User: The target is large ribosomal subunit protein bL27 from Candidatus Roizmanbacteria.

Target sequence: MAHTKSQKAAKGNKDSQSKRLGIKLYGGETARAGNVIVRQRGMTFKSGVGTYLSKDYTLHAEVDGEVQYITKRGRKYVTVSTPK

Starting antibody Fv: VH: EVQLQESGPSLVKPSQTLSLTCSVTGDSVDNDMWSWIRKFPGNKLEYMGYIFPGGFLAYHPSLKSRISITRDTSKNQHYLQLSSVTTEDTATYYCANGPLHYWGEGTLVTVSA VL: DIVLTQSPATLSVTPGDSVSLSCRASQSIGSKLHWYQQKSHESPRLLIKYATTLMSGIPSRFSGSGSGTDFTLSINSVETEDFGMYFCQQLYDESFTFGGGTKLEIK

The two are predicted to dock like this:
């Protein structure tokens, strides 16, 4: 965060977000165990099979496989599994 | 099998808003990324943007001031609106699912006075 | 924006020839590159996802290789149904830029 001097007259970003929020791996993309799939501030996406949440709600692949975004009973999940 | 079909006007006047509908069967528009792509005369493809569950959106930077992608889950459709069109917006418009595995047939939109 | 440069612009071959199509990225994109085929009057068809993964239903004569900035689509023994346009696409950033295309045509 101390290295925000790259901008010309602009104020440095106070947000120290070196990890921008959002989708990092899309549906159909291959993940390796440990990969970040979604960075979020809450549980917009819940952990499904083959994924886990970290303390900051980031979703990670638990196993190698293909990422899927699914909805069950109105709740959104991310899964990682062997491609069909 | 996912199937997509574009619909909307084939002729739009300059300065008007282009509005297109993508009708989807075989999957829910609330399950994944749903995209719009266009192909200009001369075989140039441009990715326009997507809508994704959870309020995530992305638009091509050159279109950001004029584009809107929305969805209606009850009709299983997603929509493209492109405002202030010019003749340079004449193209074949495609909708596609998230990994761009399934594409619609495309619809030619001509912008002409 | 990430620029994808495809070469050659046109490739004229006889059925049975083996060919390679090039796609170069203006910066490293890892393996986040798709290859598409588009025949006349058809929608694009995804051939190869993420540089090397052949899509289900695509003939095994197609293969993809490369990472970083230099990517190749190979067709081993071109068949008559293979003629058409070929596009690469980066999926590294959200602009999802396409290359300008290579036309594969009969000699």
């Amino acid at each position: 965060m101390a290295h925000t001097k790259s901008q010309k007259a602009a104020k440095g970003n106070k947000d120290s977000q070196s990890k921008r929020l959002g989708i990092k791996l899309y549906g159909g993309e291959t993940a390796r165990a440990g990969n970040v799939i979604v960075r979020q501030r809450g549980m917009t996406f819940k952990s499904g099979v083959g994924t886990y949440l970290s303390k900051d709600y980031t979703l990670h692949a638990e196993v190698d496989g293909e990422v899927q975004y699914i909805t069950k009973r109105g709740r959104k999940y991310v899964t990682v599994s062997t491609p069909k | 099998e996912v199937q997509l079909q574009e619909s909307g006007p084939s002729l739009v006047k300059p300065s008007q808003t282009l509005s297109l509908t993508c009708s989807v069967t075989g999957d829910s528009v609330d399950n994944d990324m749903w995209s719009w792509i266009r192909k200009f005369p001369g075989n140039k493809l441009e990715y326009m943007g997507y809508i994704f569950p959870g309020g995530f959106l992305a638009y091509h930077p050159s279109l950001k001031s004029r584009i809107s992608i929305t969805r209606d889950t009850s009709k299983n459709q997603h929509y493209l609106q492109l405002s202030s069109v010019t003749t340079e917006d004449t193209a074949t418009y495609y909708c596609a699912n998230g990994p761009l595995h399934y594409w619609g047939e495309g619809t030619l939109v001509t912008v002409s006075a | 924006d990430i620029v994808l440069t495809q070469s050659p612009a046109t490739l004229s071959v006889t059925p049975g020839d083996s060919v390679s199509l090039s796609c170069r990225a203006s910066q490293s994109i890892g393996s986040k590159l798709h290859w598409y085929q588009q025949k006349s009057h058809e929608s694009p068809r995804l051939l190869i996802k993420y540089a090397t993964t052949l899509m289900s239903g695509i003939p095994s004569r197609f293969s993809g290789s490369g990472s970083g900035t230099d990517f190749t689509l190979s067709i081993n023994s071109v068949e008559t149904e293979d003629f058409g346009m070929y596009f690469c696409q980066q999926l590294y950033d959200e602009s999802f830029t396409f290359g300008g295309g290579t036309k594969l045509e009969i000699k």

Model: The structures and binding effects here are all computed predictions, with no experimental measurement behind them.

User: Numbering each chain sequentially, heavy Tyr50 hydrogen-bonds to target Tyr26, and light Tyr50 lies against target Gly28 and Glu29. What do heavy Tyr50 to Val and light Tyr50 to Asn together do to affinity?

Model: They reduce predicted affinity, so the starting design remains the baseline, the best so far. No reliable pose emerges. The shorter side chains probably cannot reach as far, though either mutation could be responsible.

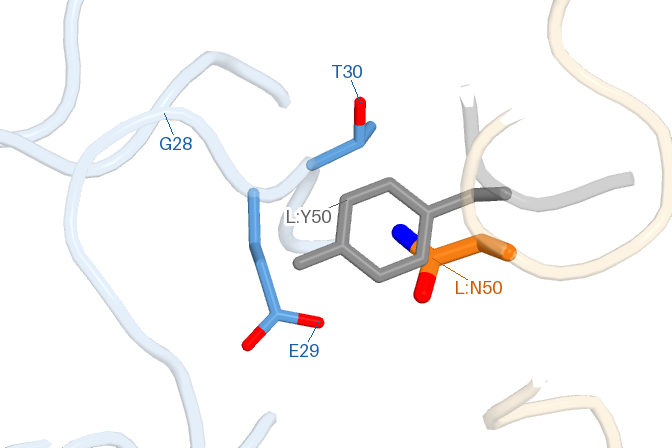
Light Tyr50 to Asn near Gly28, Glu29 and Thr30, with the old side chain gray, the new one orange and target residues blue. Only one of the repeated predictions is pictured each time, with dashes for its possible hydrogen bonds; the text follows the consensus of the predictions, so the two can differ.

User: Heavy Gly54 just grazes target Thr44 and Lys76. In what direction, if any, does Gly54 to Gln move binding?

Model: Downward, in the prediction, with an uncertain pose. This spot may lack room for a side chain.

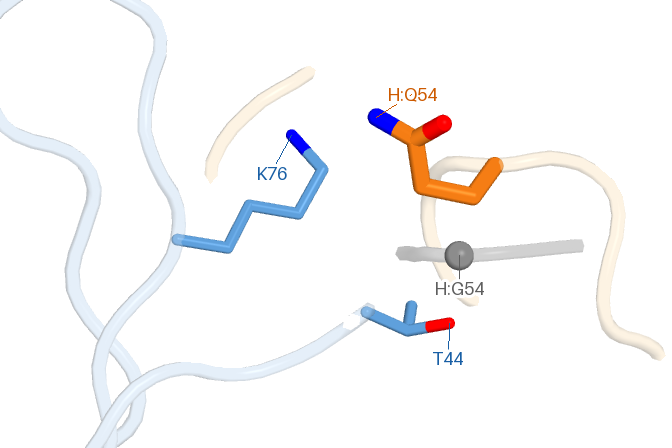
Heavy Gly54 to Gln, overlaid on the baseline pose, near target Thr44 and Lys76.

User: Heavy Asp30 forms a salt bridge with target Lys76, and heavy Asn31 hydrogen-bonds to target Thr71. With Asp30 to Gln and Asn31 to Phe, does the variant bind less well than the baseline?

Model: Yes, it is predicted to bind less well. Its placement is unclear, but Gln lacks the charge and Phe the hydrogen-bonding group those contacts rely on.

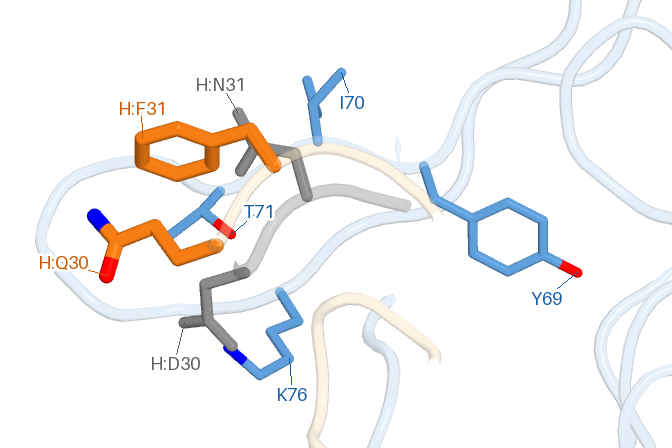
Heavy Asp30 to Gln and Asn31 to Phe, overlaid on the baseline pose, near target Tyr69, Ile70, Thr71 and Lys76.

User: What does heavy Asp30 to Gly alone do, at that same salt bridge?

Model: It lowers computed affinity and gives no dependable pose. Both variants at this position remove the negative charge, suggesting that pairing with target Lys76 helps this baseline.

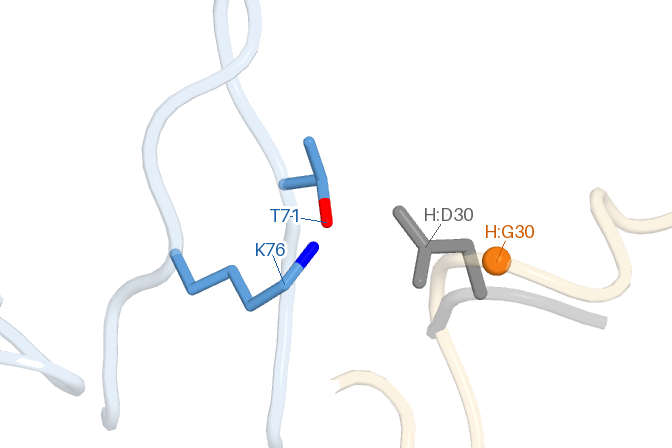
Heavy Asp30 to Gly, overlaid on the baseline pose, near target Thr71 and Lys76.

User: Heavy Phe56 rests on target Gly22, Ile23 and Phe45. Which way does Phe56 to Leu move binding?

Model: Predicted binding stays about level, and the baseline keeps Phe. Leu retains Ile23 and Phe45 but loses Gly22. The pose shifts, and heavy Asp30 gains packing and a backbone hydrogen bond with target Thr71, perhaps compensating.

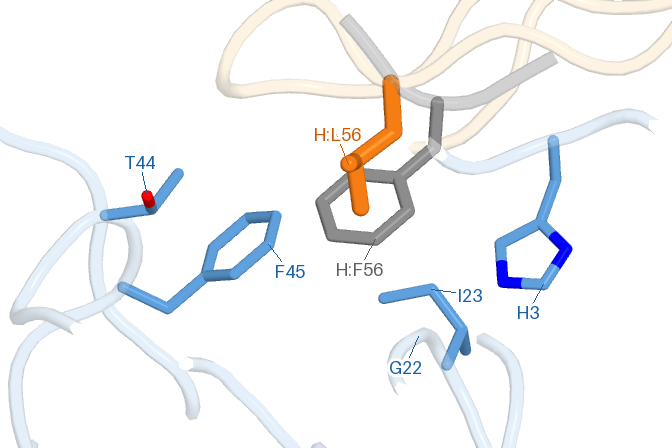
Heavy Phe56 to Leu near target His3, Gly22, Ile23, Thr44 and Phe45.

User: Heavy Phe52 sits against target Ile23, Phe45 and Tyr69, and light Tyr50 against target Gly28 and Glu29. Do heavy Phe52 to Tyr and light Tyr50 to His weaken binding?

Model: Yes, weaker binding is expected, and the pose is unresolved. A hydroxyl may suit that hydrophobic patch poorly, or the smaller His ring may cover too little.

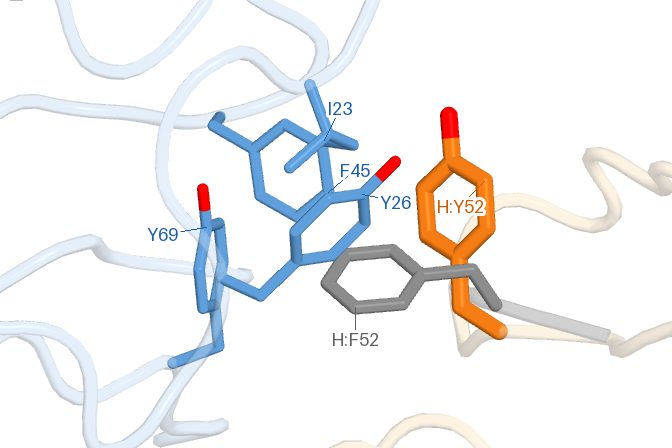
Heavy Phe52 to Tyr, overlaid on the baseline pose, near target Ile23, Tyr26, Phe45 and Tyr69.

User: Back at heavy Gly54, beside target Thr44 and Lys76, what does Gly54 to Glu do?

Model: It reduces predicted affinity, leaving no trustworthy pose despite the nearby positive charge. As Gln also fares worse, the loop may need glycine's small size or backbone freedom.

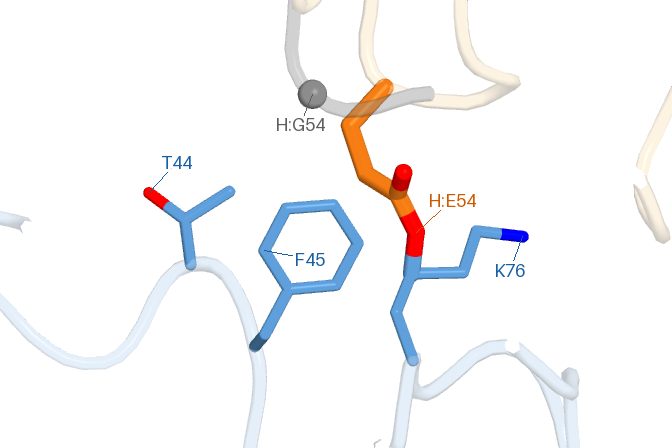
Heavy Gly54 to Glu near target Thr44, Phe45 and Lys76.

User: Heavy Asp32 brushes target Gly27, and light Glu94 brushes target Tyr26. Where do heavy Asp32 to Trp and light Glu94 to Gly take binding?

Model: Downward, as modelled. With paired mutations and an uncertain pose, the cause stays open.

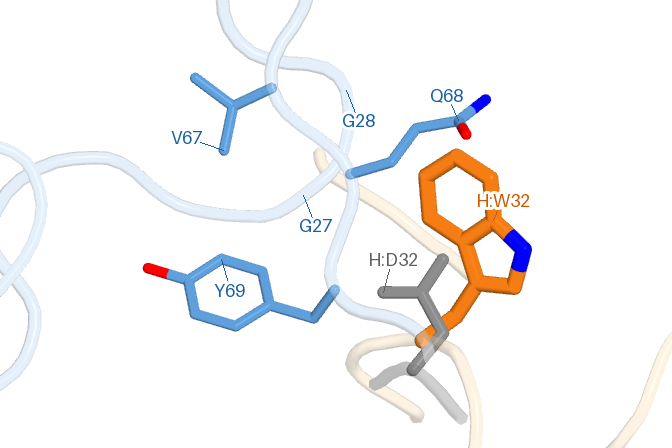
Heavy Asp32 to Trp near target Gly27, Gly28, Val67, Gln68 and Tyr69.

User: Heavy Pro53 contacts target Phe45 and Lys76, while heavy Pro99 skims target Gly27. Does a variant with Pro53 to Phe and Pro99 to Val bind less well?

Model: No, it is predicted to bind better and becomes the baseline. Phe53 keeps proline's partners, and Val99 packs against target Tyr26 and Gly27. In the shifted pose, heavy Phe52 also reaches Tyr26, while heavy Asn31 loses its hydrogen bond to target Thr71. Fuller hydrophobic packing is a plausible reason, though neither mutation can be credited alone.

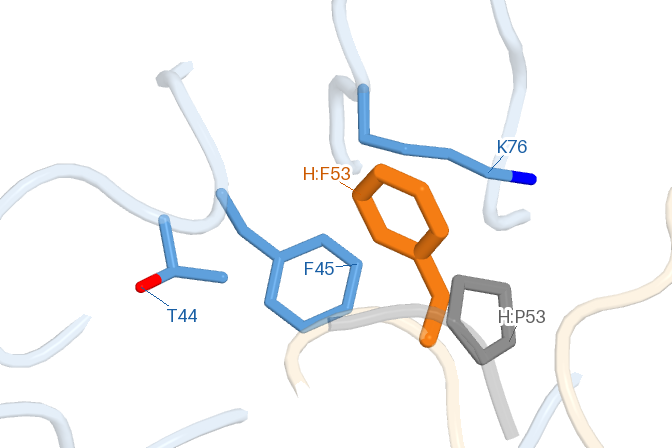
Heavy Pro53 to Phe near target Thr44, Phe45 and Lys76.

User: Heavy Met33 leans on target Tyr26, which light Glu94 only skims. What do heavy Met33 to Val and light Glu94 to Trp do to affinity?

Model: They cut predicted affinity sharply, and no credible pose appears. Val may fall short of Tyr26, or Trp may crowd it.

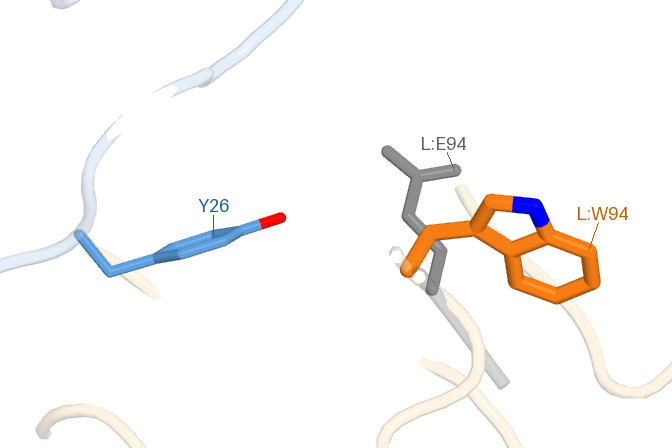
Light Glu94 to Trp, overlaid on the baseline pose, near target Tyr26.

User: Heavy Tyr50 now both hydrogen-bonds to and packs against target Tyr26. In what direction does heavy Tyr50 to Phe move binding?

Model: Downward, by prediction. The ring still meets Tyr26, but the hydrogen bond is gone. As the pose shifts, heavy Val99 loses Tyr26 and heavy Phe53 gains target Tyr69. Only a hydroxyl is removed, so it likely helps anchor the interface.

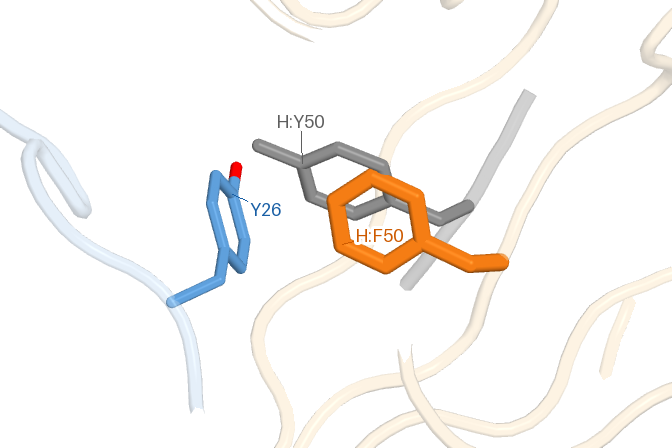
Heavy Tyr50 to Phe near target Tyr26.

User: Heavy Asp32 now touches target Tyr69, and heavy Phe53 touches target Phe45 and Lys76. Do Asp32 to Phe and Phe53 to Trp leave binding weaker?

Model: No, computed binding is stronger, and both enter the baseline. The pose adjusts, with Phe32 against target Phe45, Tyr69, Ile70 and Lys76, and Trp53 keeping the same partners. An aromatic ring plausibly suits this largely nonpolar surface better than a carboxylate, but the pair does not separate the effects.

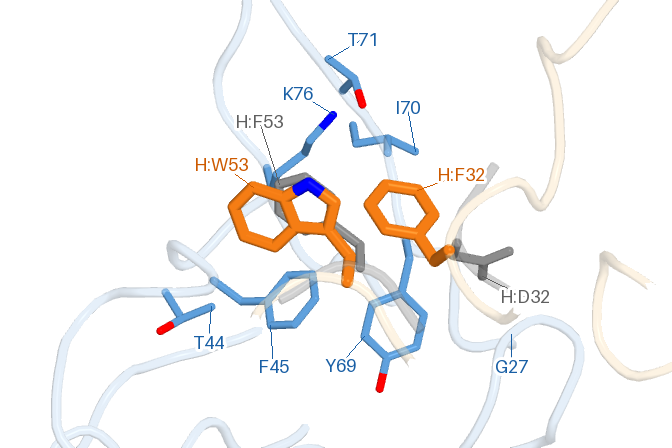
Heavy Asp32 to Phe and Phe53 to Trp near target Gly27, Thr44, Phe45, Tyr69, Ile70, Thr71 and Lys76.

User: Heavy Tyr50 holds target Tyr26, and heavy Trp53 covers target Phe45 and Lys76. What do heavy Tyr50 to Ile and Trp53 to Asp do?

Model: They greatly reduce expected affinity, and the placement is unreliable. Losing the hydrogen bond and putting a charge beside Phe45 could both contribute.

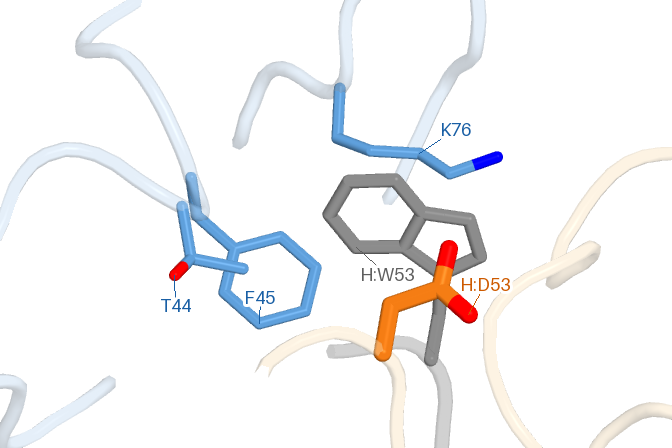
Heavy Trp53 to Asp near target Thr44, Phe45 and Lys76.

User: Which way does binding go with heavy Trp53 to Phe alone, against that same Phe45 and Lys76?

Model: Upward, in the prediction, making this the baseline. Phe keeps both contacts and adds target Thr44. The pose shifts, light Lys32 gains packing with target Glu29, and light Lys49 loses its salt bridge to target Glu66. The smaller ring seems to fit better, which points to heavy Phe32 as the source of the earlier gain.

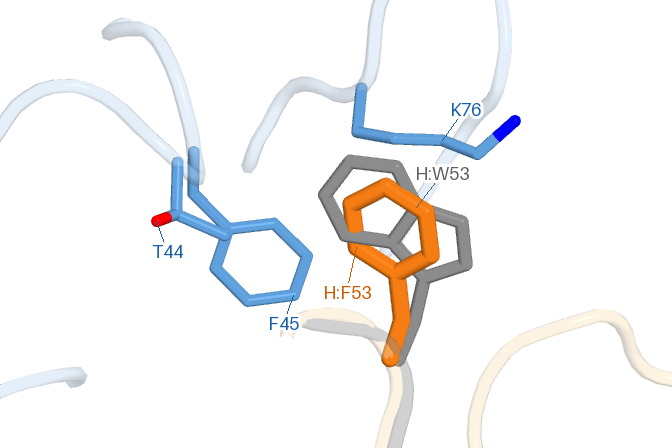
Heavy Trp53 to Phe near target Thr44, Phe45 and Lys76.

User: Heavy Gly55 has no consistent target contact. Does Gly55 to Glu bind less well than the baseline?

Model: Yes, far less well, as predicted. Glu packs against target Thr44 and forms a salt bridge with target Lys76, and light Lys32 gains a hydrogen bond to the backbone of target Lys24. But heavy Phe32 loses target Phe45 and Lys76, and heavy Phe53 loses Thr44. The new polar contacts apparently cannot repay the lost aromatic packing.

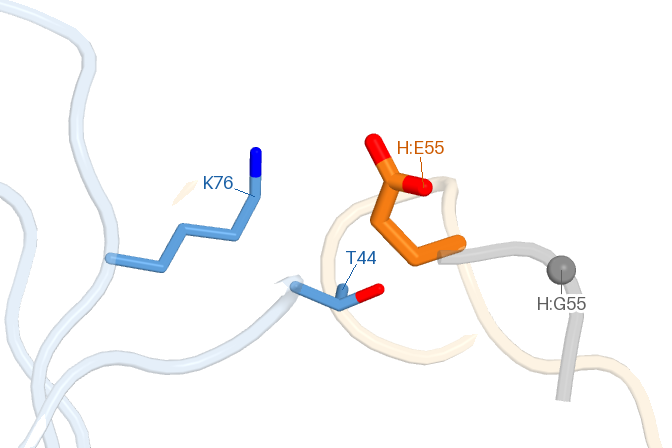
Heavy Gly55 to Glu near target Thr44 and Lys76.

User: Light Tyr92 also lacks a stable target contact. What does Tyr92 to Lys do to affinity?

Model: It raises predicted affinity and joins the baseline. Lys makes no lasting contact either, so the contacts do not explain the gain.

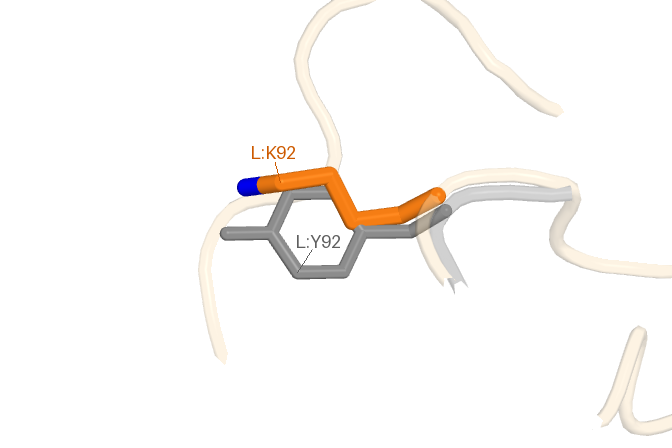
Light Tyr92 to Lys, with no target residue close enough to draw.

User: Heavy His101 has no regular partner on the target. Where does His101 to Ala move binding?

Model: Predicted binding stays about where it is, and the baseline keeps His. Ala has no regular partner either, suggesting this side chain contributes little.

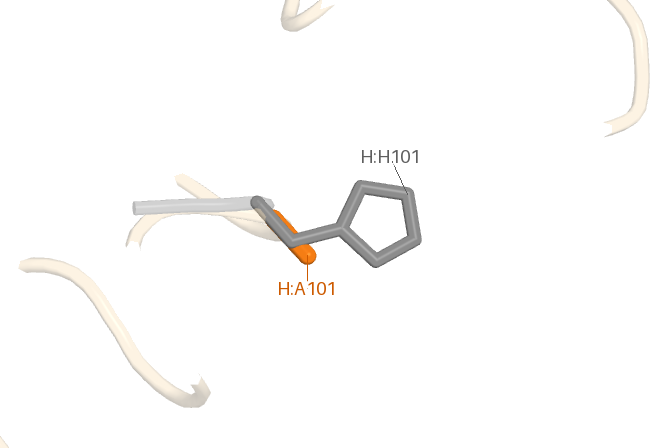
Heavy His101 to Ala, with no target residue close enough to draw.

User: Which design is best overall?

Model: The one carrying heavy Asp32 to Phe, Pro53 to Phe and Pro99 to Val, plus light Tyr92 to Lys. It is predicted to bind far better than the start, with a confidently modelled interface.

Its sequence: VH: EVQLQESGPSLVKPSQTLSLTCSVTGDSVDNFMWSWIRKFPGNKLEYMGYIFFGGFLAYHPSLKSRISITRDTSKNQHYLQLSSVTTEDTATYYCANGVLHYWGEGTLVTVSA VL: DIVLTQSPATLSVTPGDSVSLSCRASQSIGSKLHWYQQKSHESPRLLIKYATTLMSGIPSRFSGSGSGTDFTLSINSVETEDFGMYFCQQLKDESFTFGGGTKLEIK

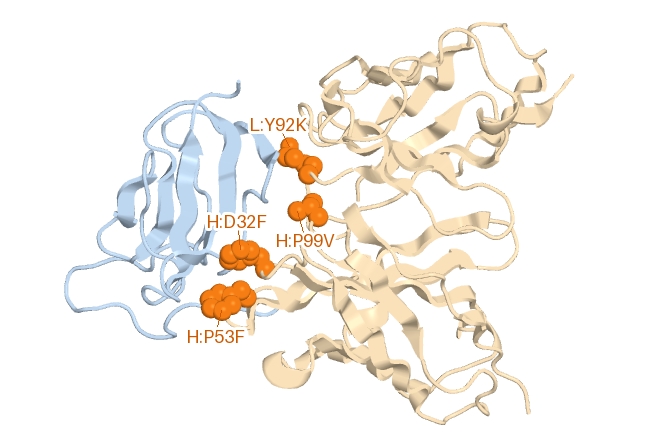
The whole final complex, with the target pale blue, the binder pale orange and side chains that differ from the start as orange spheres.

User: What does this target want from a binder?

Model: The predictions favor hydrophobic coverage of the target patch formed by Ile23, Phe45, Tyr69 and Lys76, supplied by Phe at heavy 32, 52, 53 and 56. Phe beats Trp at 53, while Leu does about as well at 56.

They also favor surrounding target Tyr26 with heavy Met33, Phe52 and Val99 and light Phe96, with heavy Tyr50 providing both a ring and a hydrogen bond. Nearby, light Tyr50 covers target Gly28 and Glu29 and hydrogen-bonds to the Gly27 backbone, while light Lys32 pairs with Glu29. Lys is preferred at light 92, for unclear reasons.

The predictions argue against removing the heavy Tyr50 hydroxyl, putting long polar side chains at heavy Gly54 or Gly55, or trading aromatic packing for a salt bridge. They also favor keeping heavy Asp30, although its early salt bridge is absent from the final interface.